Student: The target is a fluoroacetyl-CoA-specific thioesterase-like domain-containing protein from Bacillota.

Target sequence: MNMMNKYVDLEKVVEESGLASTMKSGSLAVLATPQLAAWMEETACACIGQANDLTVEPEEQEAMTSVGTKLNLDHLKASPLGATIKVRATLTKVDGRKMEFWCEAWQGNDLIGQASHTRVMVDAAKFVNKTYGFKQ

Starting nanobody, numbered sequentially: QVQLQESGGGLVQPGGSLRLSCAASGDVDSIKRVGWYRQSPGKQRELVATIDNSGEAHHVYSVKGRFTISRENAKNAWYLQMNSLKPEDTGVYYCHATRYLEPSSWGQGTQVTVSS

Predicted structure:
Amino acid sequence: MNMMNKYVDLEKVVEESGLASTMKSGSLAVLATPQLAAWMEETACACIGQANDLTVEPEEQEAMTSVGTKLNLDHLKASPLGATIKVRATLTKVDGRKMEFWCEAWQGNDLIGQASHTRVMVDAAKFVNKTYGFKQ
Amino acid sequence: QVQLQESGGGLVQPGGSLRLSCAASGDVDSIKRVGWYRQSPGKQRELVATIDNSGEAHHVYSVKGRFTISRENAKNAWYLQMNSLKPEDTGVYYCHATRYLEPSSWGQGTQVTVSS
């Protein structure tokens, strides 16, 4: 059973599109904090796909997704263009449809970022329809 | 500069308890967060629990309810209380200290073996 101690790693490369100067989250040509945040959310989403042991019909599994509700990120060290970053999301709590993660970003053995992150499982169609309100 | 020294590992039977300690020296006031990591044979080093200066703690799902990370009020020692130990918990446990905009620090590790 692999779901206990469940974590996922994704490898990312700092590209020009993810630099603070490009994303307008700062003036320096280094990995942007919002790009790191997006990678952490992506990795947590991947972890949810592996952590879900609930038996659901295939149609309902495809219709379910998660939405982020909290991300508390410490961006501890700058990373240059071209750096390889390992992003890990580790499951820390499950409470019904609410899941909590500890996210880490490593450049080699150096921790360059960490975050607590909360996601909630939702029906994708219902969530989007409610958000737009006026569209059916 | 921050130096970390772990202690409290050992051999224990399943169901037993151990308390790991991490003592910090050097620029201890610069420590932002401490985490315990473990490395089991043939596996990657993985997070077990982490705690910040405000006392906010996070534990990985598999140890929740069994392990508790804590810190001493003087902010120079951290602990991992490990109860209801299982063979799966066997590994080398490392203390890790993060600092804002400075290199982080690892301890040398302490062996925990859960076996009859």

Tutor: Every structure and binding outcome here is a computed prediction, with no affinity measurement behind it.

Student: In the binder, T50 in CDR2 rests against target W102, and L101 in CDR3 forms a backbone-to-backbone hydrogen bond with target L76. Tell me whether T50S with L101K affects predicted binding.

Tutor: It doesn't appear to. S50 only grazes W102, and K101 has no lasting contact. The pose shifts, trading some contacts for others, including a new salt bridge from binder E46 to target R88. The gains may offset the losses. The starting design remains the incumbent.

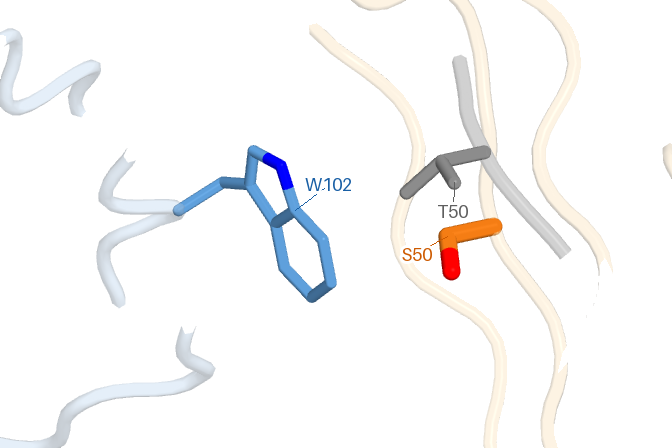
T50S beside target W102, with the old side chain gray, the new one orange and target residues blue. Only one of the repeated predictions is pictured each time, with dashes for its possible hydrogen bonds; the text counts only contacts that most of the models share.

Student: Binder R33 in CDR1 also lies against target W102. Would R33H, with L101I at that backbone bond, be a step backward?

Tutor: Yes, predicted binding worsens. No reliable pose emerges, so I can't trace the loss to either mutation.

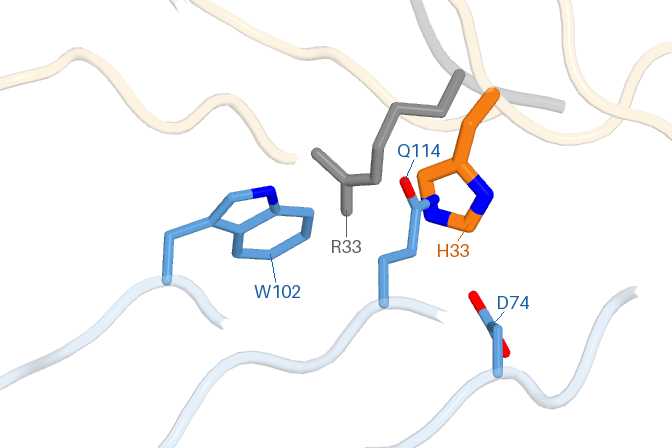
R33H with target D74, W102 and Q114.

Student: Binder D29 in CDR1 and G55 in CDR2 make no regular contact with the target. Is the D29S, G55D mutant predicted to bind worse than the incumbent?

Tutor: Yes, it is worse, and its placement is uncertain. Contacts don't explain this, though replacing a glycine could strain the loop.

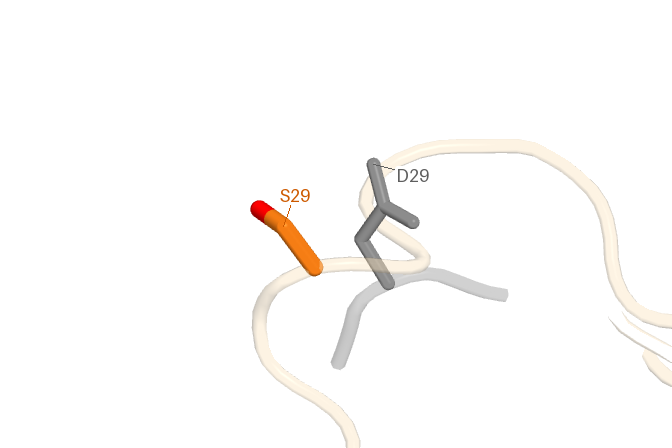
D29S, with no target residue near enough to draw.

Student: Back to binder T50, against target W102. Will T50E alone let the binder engage more strongly?

Tutor: No, far less strongly in the prediction, with no convincing pose. A longer, charged side chain probably fits badly beside the tryptophan ring, where it would have to shed water.

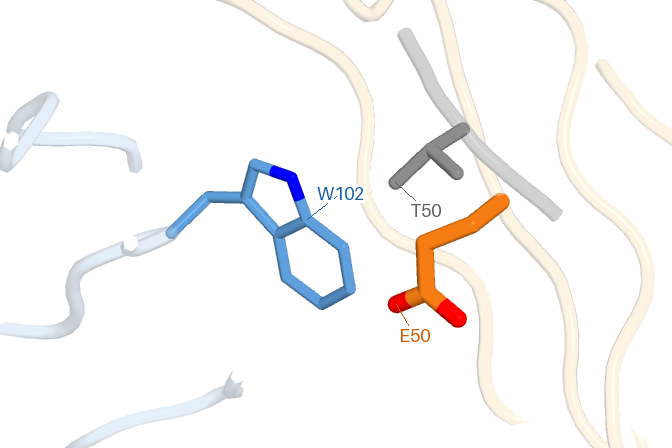
T50E next to target W102.

Student: Tell me whether R33S, removing the arginine that leans on target W102, affects predicted binding.

Tutor: It seems to: binding improves. S33 hydrogen bonds to target Q114. A small polar residue may fit here more easily than a long, flexible one. This mutant becomes the incumbent.

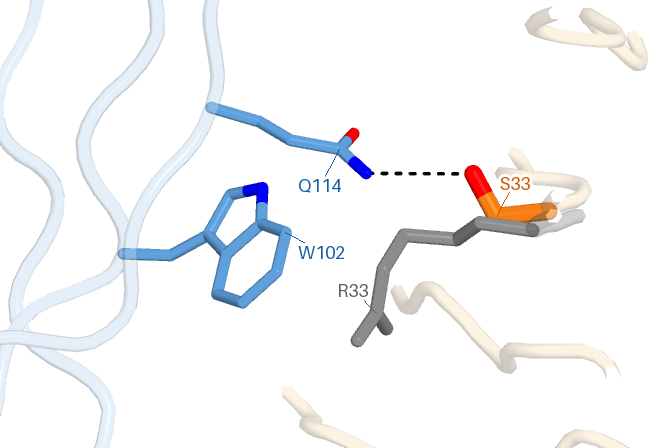
R33S with target W102 and Q114.

Student: In CDR3, binder L101 has its backbone bond to target L76, while S104 brushes target N109, D110 and L111. Would L101F with S104T be a step backward?

Tutor: No, the prediction is more like standing still. F101 keeps the bond, which needs no particular side-chain atom. T104 bonds through its backbone to D110 and sits against L111, without evident benefit. Neither mutation is kept.

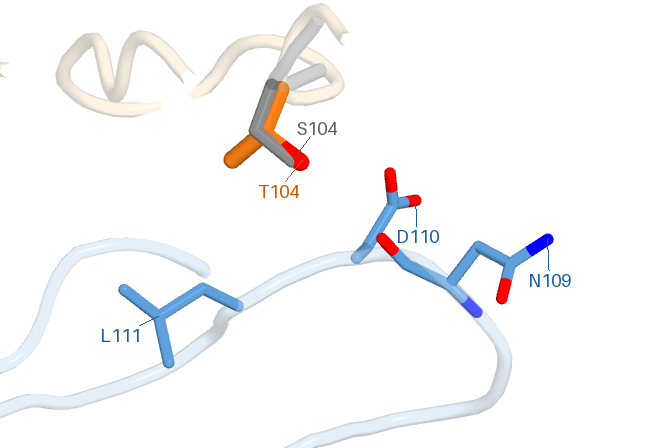
S104T by target N109, D110 and L111.

Student: Binder R99 in CDR3 only skims target L76, and S104 skims that N109 to L111 stretch. Is the R99H, S104A mutant expected to bind worse?

Tutor: Yes, far worse, and it finds no dependable pose. Such light contacts hardly account for that. These residues may help shape CDR3, but I can't separate their effects.

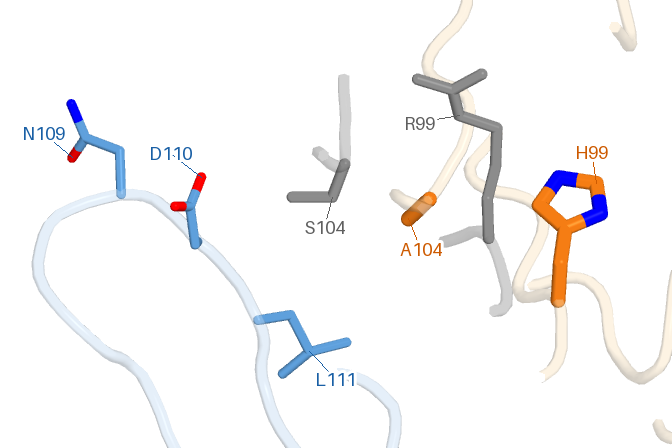
S104A and R99H, with target N109, D110 and L111.

Student: Binder T98 in CDR3 nestles against target L76 and L111. Will T98R, with S104T at its glancing contact, let the binder engage more strongly?

Tutor: No, predicted binding is far weaker and the pose is unresolved. S104T was tolerated alongside L101F, so I suspect T98R: a long, charged arginine seems ill suited to a spot between leucines.

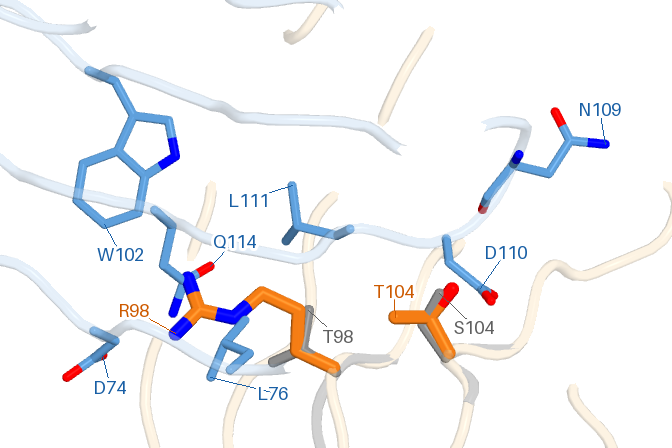
T98R and S104T laid onto the earlier design's pose, with target residues including L76, D110 and L111.

Student: Binder H58 in CDR2 presses on target W102, and R99 is at the fringe of target L76. Tell me whether H58L with R99F affects predicted binding.

Tutor: It seems to: binding weakens. L58 still meets W102 and F99 still just grazes L76, so the contacts offer no explanation. Added hydrophobicity brings no new partners here.

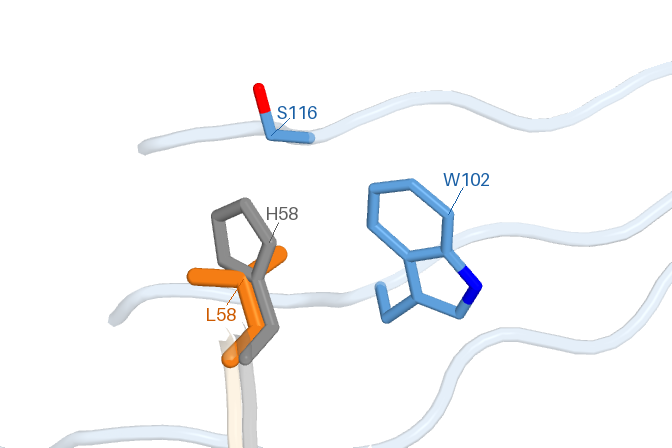
H58L with target W102 and S116.

Student: Take binder H58, on target W102, and S104, near target L111. Would H58T with S104N be a step backward?

Tutor: Yes, modelled binding worsens. T58 touches target T92 and W102, and N104 hydrogen bonds to the backbone of L111, but binder H96 loses its packing against target W106. Both mutants lacking H58 fare worse, hinting that its ring suits W102, though each carries another mutation.

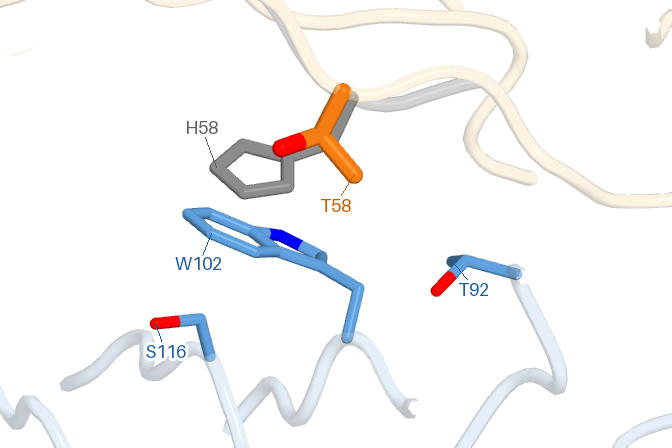
H58T among target T92, W102 and S116.

Student: In CDR3, binder R99 and P103 lightly touch target L76 and D110, respectively. Is the R99Y, P103L mutant predicted to bind worse?

Tutor: Yes, far worse, with no trustworthy pose. Losing proline may loosen the loop. Every mutant replacing R99 has also declined, although none isolates that change.

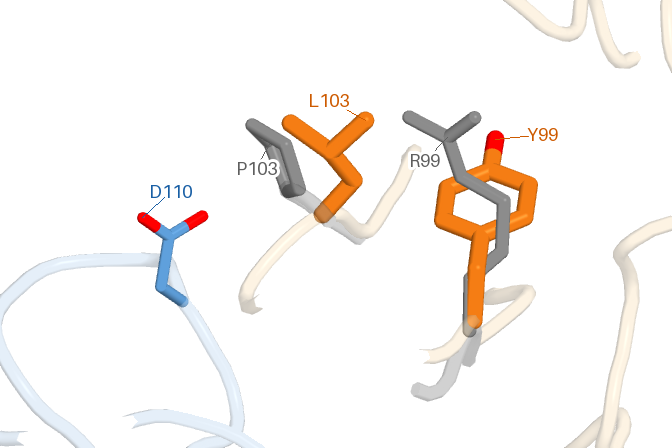
P103L and R99Y laid onto the earlier design's pose, with target D110.

Student: Binder T50 still sits on target W102, and L101 still pairs with the backbone of target L76. Will T50G with L101Q let the binder engage more strongly?

Tutor: Yes, more strongly, according to the prediction. G50 has no sustained contact, but binder H58 gains a hydrogen bond to W102. Q101 keeps the L76 bond and, in this design, also bonds to the backbone of target A78. Glycine may make room for the tryptophan, while glutamine adds a polar anchor. I can't divide the credit, and both enter the new incumbent.

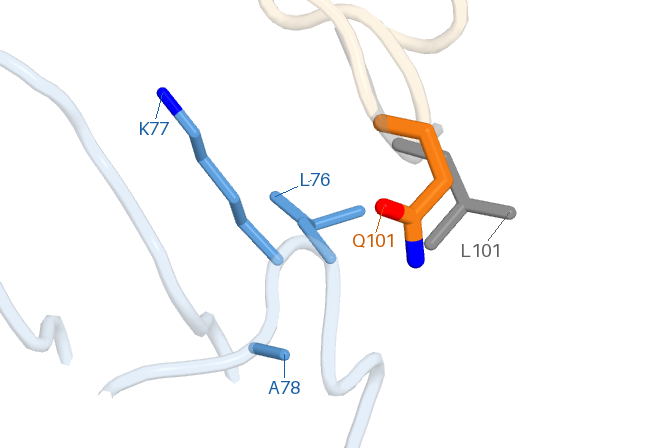
L101Q alongside target L76, K77 and A78.

Student: In CDR2, binder I51 has no stable target contact, and H59 just reaches target T92. Tell me whether I51V with H59F affects predicted binding.

Tutor: It seems to: binding improves. V51 bonds through its backbone to target Q114, while F59 remains marginal to T92. Binder D52 now lies against target W102, and binder N53 hydrogen bonds to target N72 and packs against D74. Binder H58 loses its bond to W102, and binder Y61 its backbone bond to target L91. The pair probably reseats CDR2, since much of the change involves neighbors. This is now the incumbent.

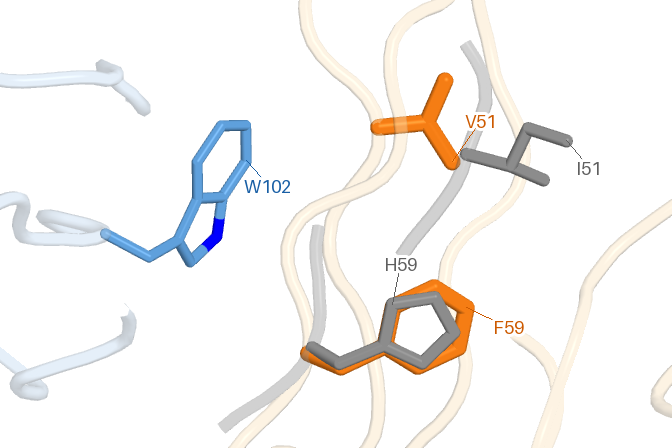
I51V and H59F, with target W102.

Student: Binder E102 in CDR3 makes faint contact with target K77. Would E102A be a step backward?

Tutor: No, predicted binding holds level. A102 has no steady partner. Binder K64 gains contact with target K93, while binder S104 and W106 lose hydrogen bonds to the target's N109 to L111 loop. The glutamate seems dispensable, but the incumbent stays.

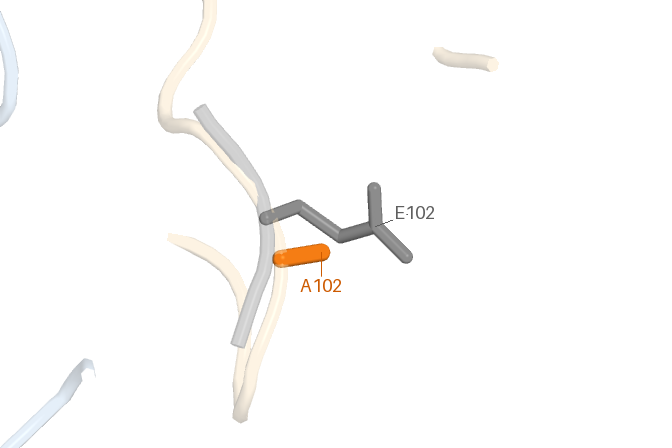
E102A, with no target residue within drawing distance.

Student: Binder K32 in CDR1 has no consistent target contact. Is the K32R mutant expected to bind worse?

Tutor: No, it is equivalent. R32 forms a salt bridge with target D74, but an exposed ion pair may barely repay the cost of displacing water and restraining the side chain. K32 stays.

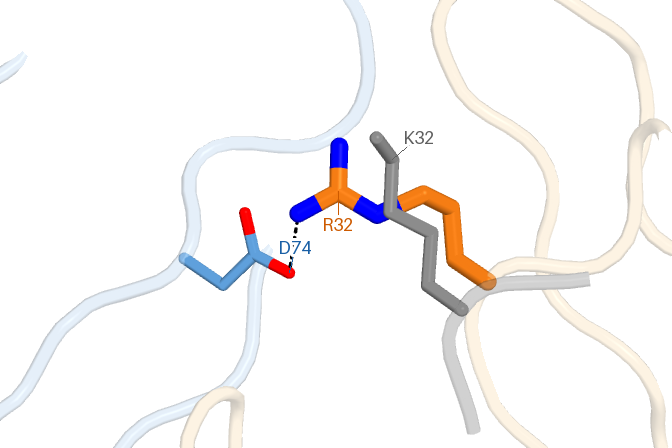
K32R near target D74.

Student: In CDR1, binder S33 now only grazes target Q114, and V34 has no regular contact. Will S33R with V34M let the binder engage more strongly?

Tutor: No, less strongly in the model. R33 makes a salt bridge with target D74, and M34 stays out of the interface. The loss fits the earlier preference for serine, though methionine could also disturb the binder's core.

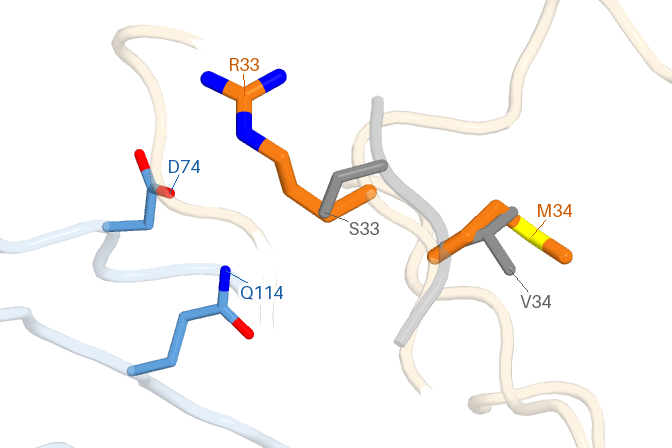
S33R and V34M, with target D74 and Q114.

Student: Binder V51 bonds through its backbone to target Q114, and Q101 bonds to the backbones of target L76 and A78. Tell me whether V51I with Q101F affects predicted binding.

Tutor: It seems to: binding weakens. I51 merely brushes target W102 and Q114. F101 keeps the L76 bond but lacks the amide to bond with A78. Binder Y100 gains packing on target D74, apparently too little compensation. Either lost bond could matter.

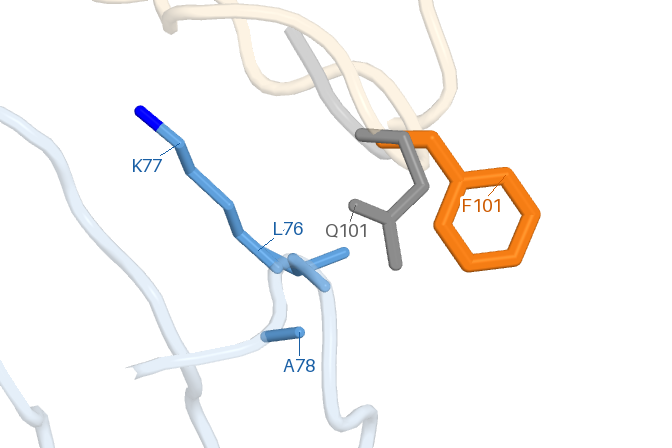
Q101F beside target L76, K77 and A78.

Student: Binder S33 and E102 have light contacts with target Q114 and K77, respectively. Would S33R with E102A be a step backward?

Tutor: Yes, predicted binding worsens. R33 again pairs with target D74, and A102 has no lasting contact. Binder V51 loses its bond to Q114, binder D52 leaves target W102, and binder Y61 leaves target M3. Since E102A alone was neutral, arginine is the likely cause, perhaps by crowding CDR2.

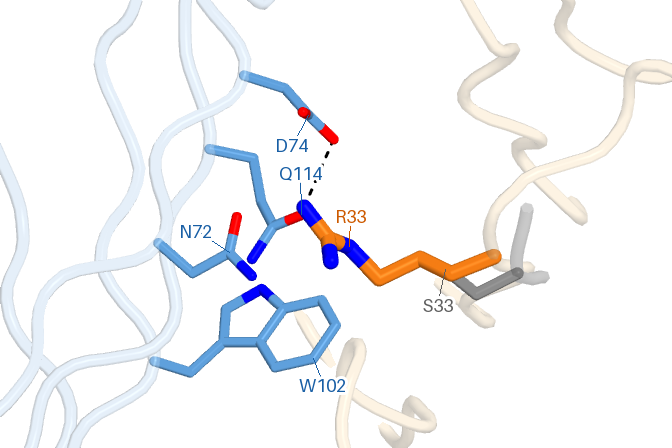
S33R, with the old binder laid onto the new pose, among target N72, D74, W102 and Q114.

Student: Which design comes out best overall?

Tutor: The incumbent carrying R33S, T50G, I51V, H59F and L101Q. It is predicted to bind far better than the start, with a confidently modelled interface.

Its sequence: QVQLQESGGGLVQPGGSLRLSCAASGDVDSIKSVGWYRQSPGKQRELVAGVDNSGEAHFVYSVKGRFTISRENAKNAWYLQMNSLKPEDTGVYYCHATRYQEPSSWGQGTQVTVSS

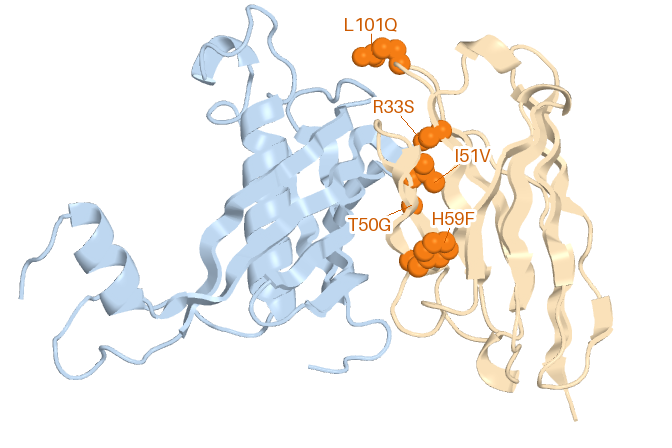
The whole final complex, with the target pale blue, the binder pale orange and side chains differing from the start as orange spheres.

Student: What does this target want from a binder?

Tutor: The predictions favor broad coverage of its strands, centered on target W102, which binder L47, D52 and H58 surround. They favor histidine at binder position 58, serine at 33, and glycine at 50 together with glutamine at 101. Valine at 51, introduced with F59, goes with CDR2 hydrogen bonds to target Q114, N72 and D74.

In CDR3, they favor a compact T98 and aromatic Y100 against target L76, and H96 against target L111. Polar Q101 and S104 bond to the target's loop backbones.

The framework also carries much of the modelled interface, though those positions go untested. Binder Y37 and W106 lie against target W106, binder Q44 and R45 bond to target R88, and binder V60, Y61, S62 and K64 cover the target's N-terminus and L91 to V94.

The predictions argue against glutamate at binder position 50 and arginine at 33. With less certainty, they discourage arginine at 98 and replacing H58, R99 or P103. They also give no reason to chase target D74 with arginine, since none of those salt bridges comes with better predicted binding.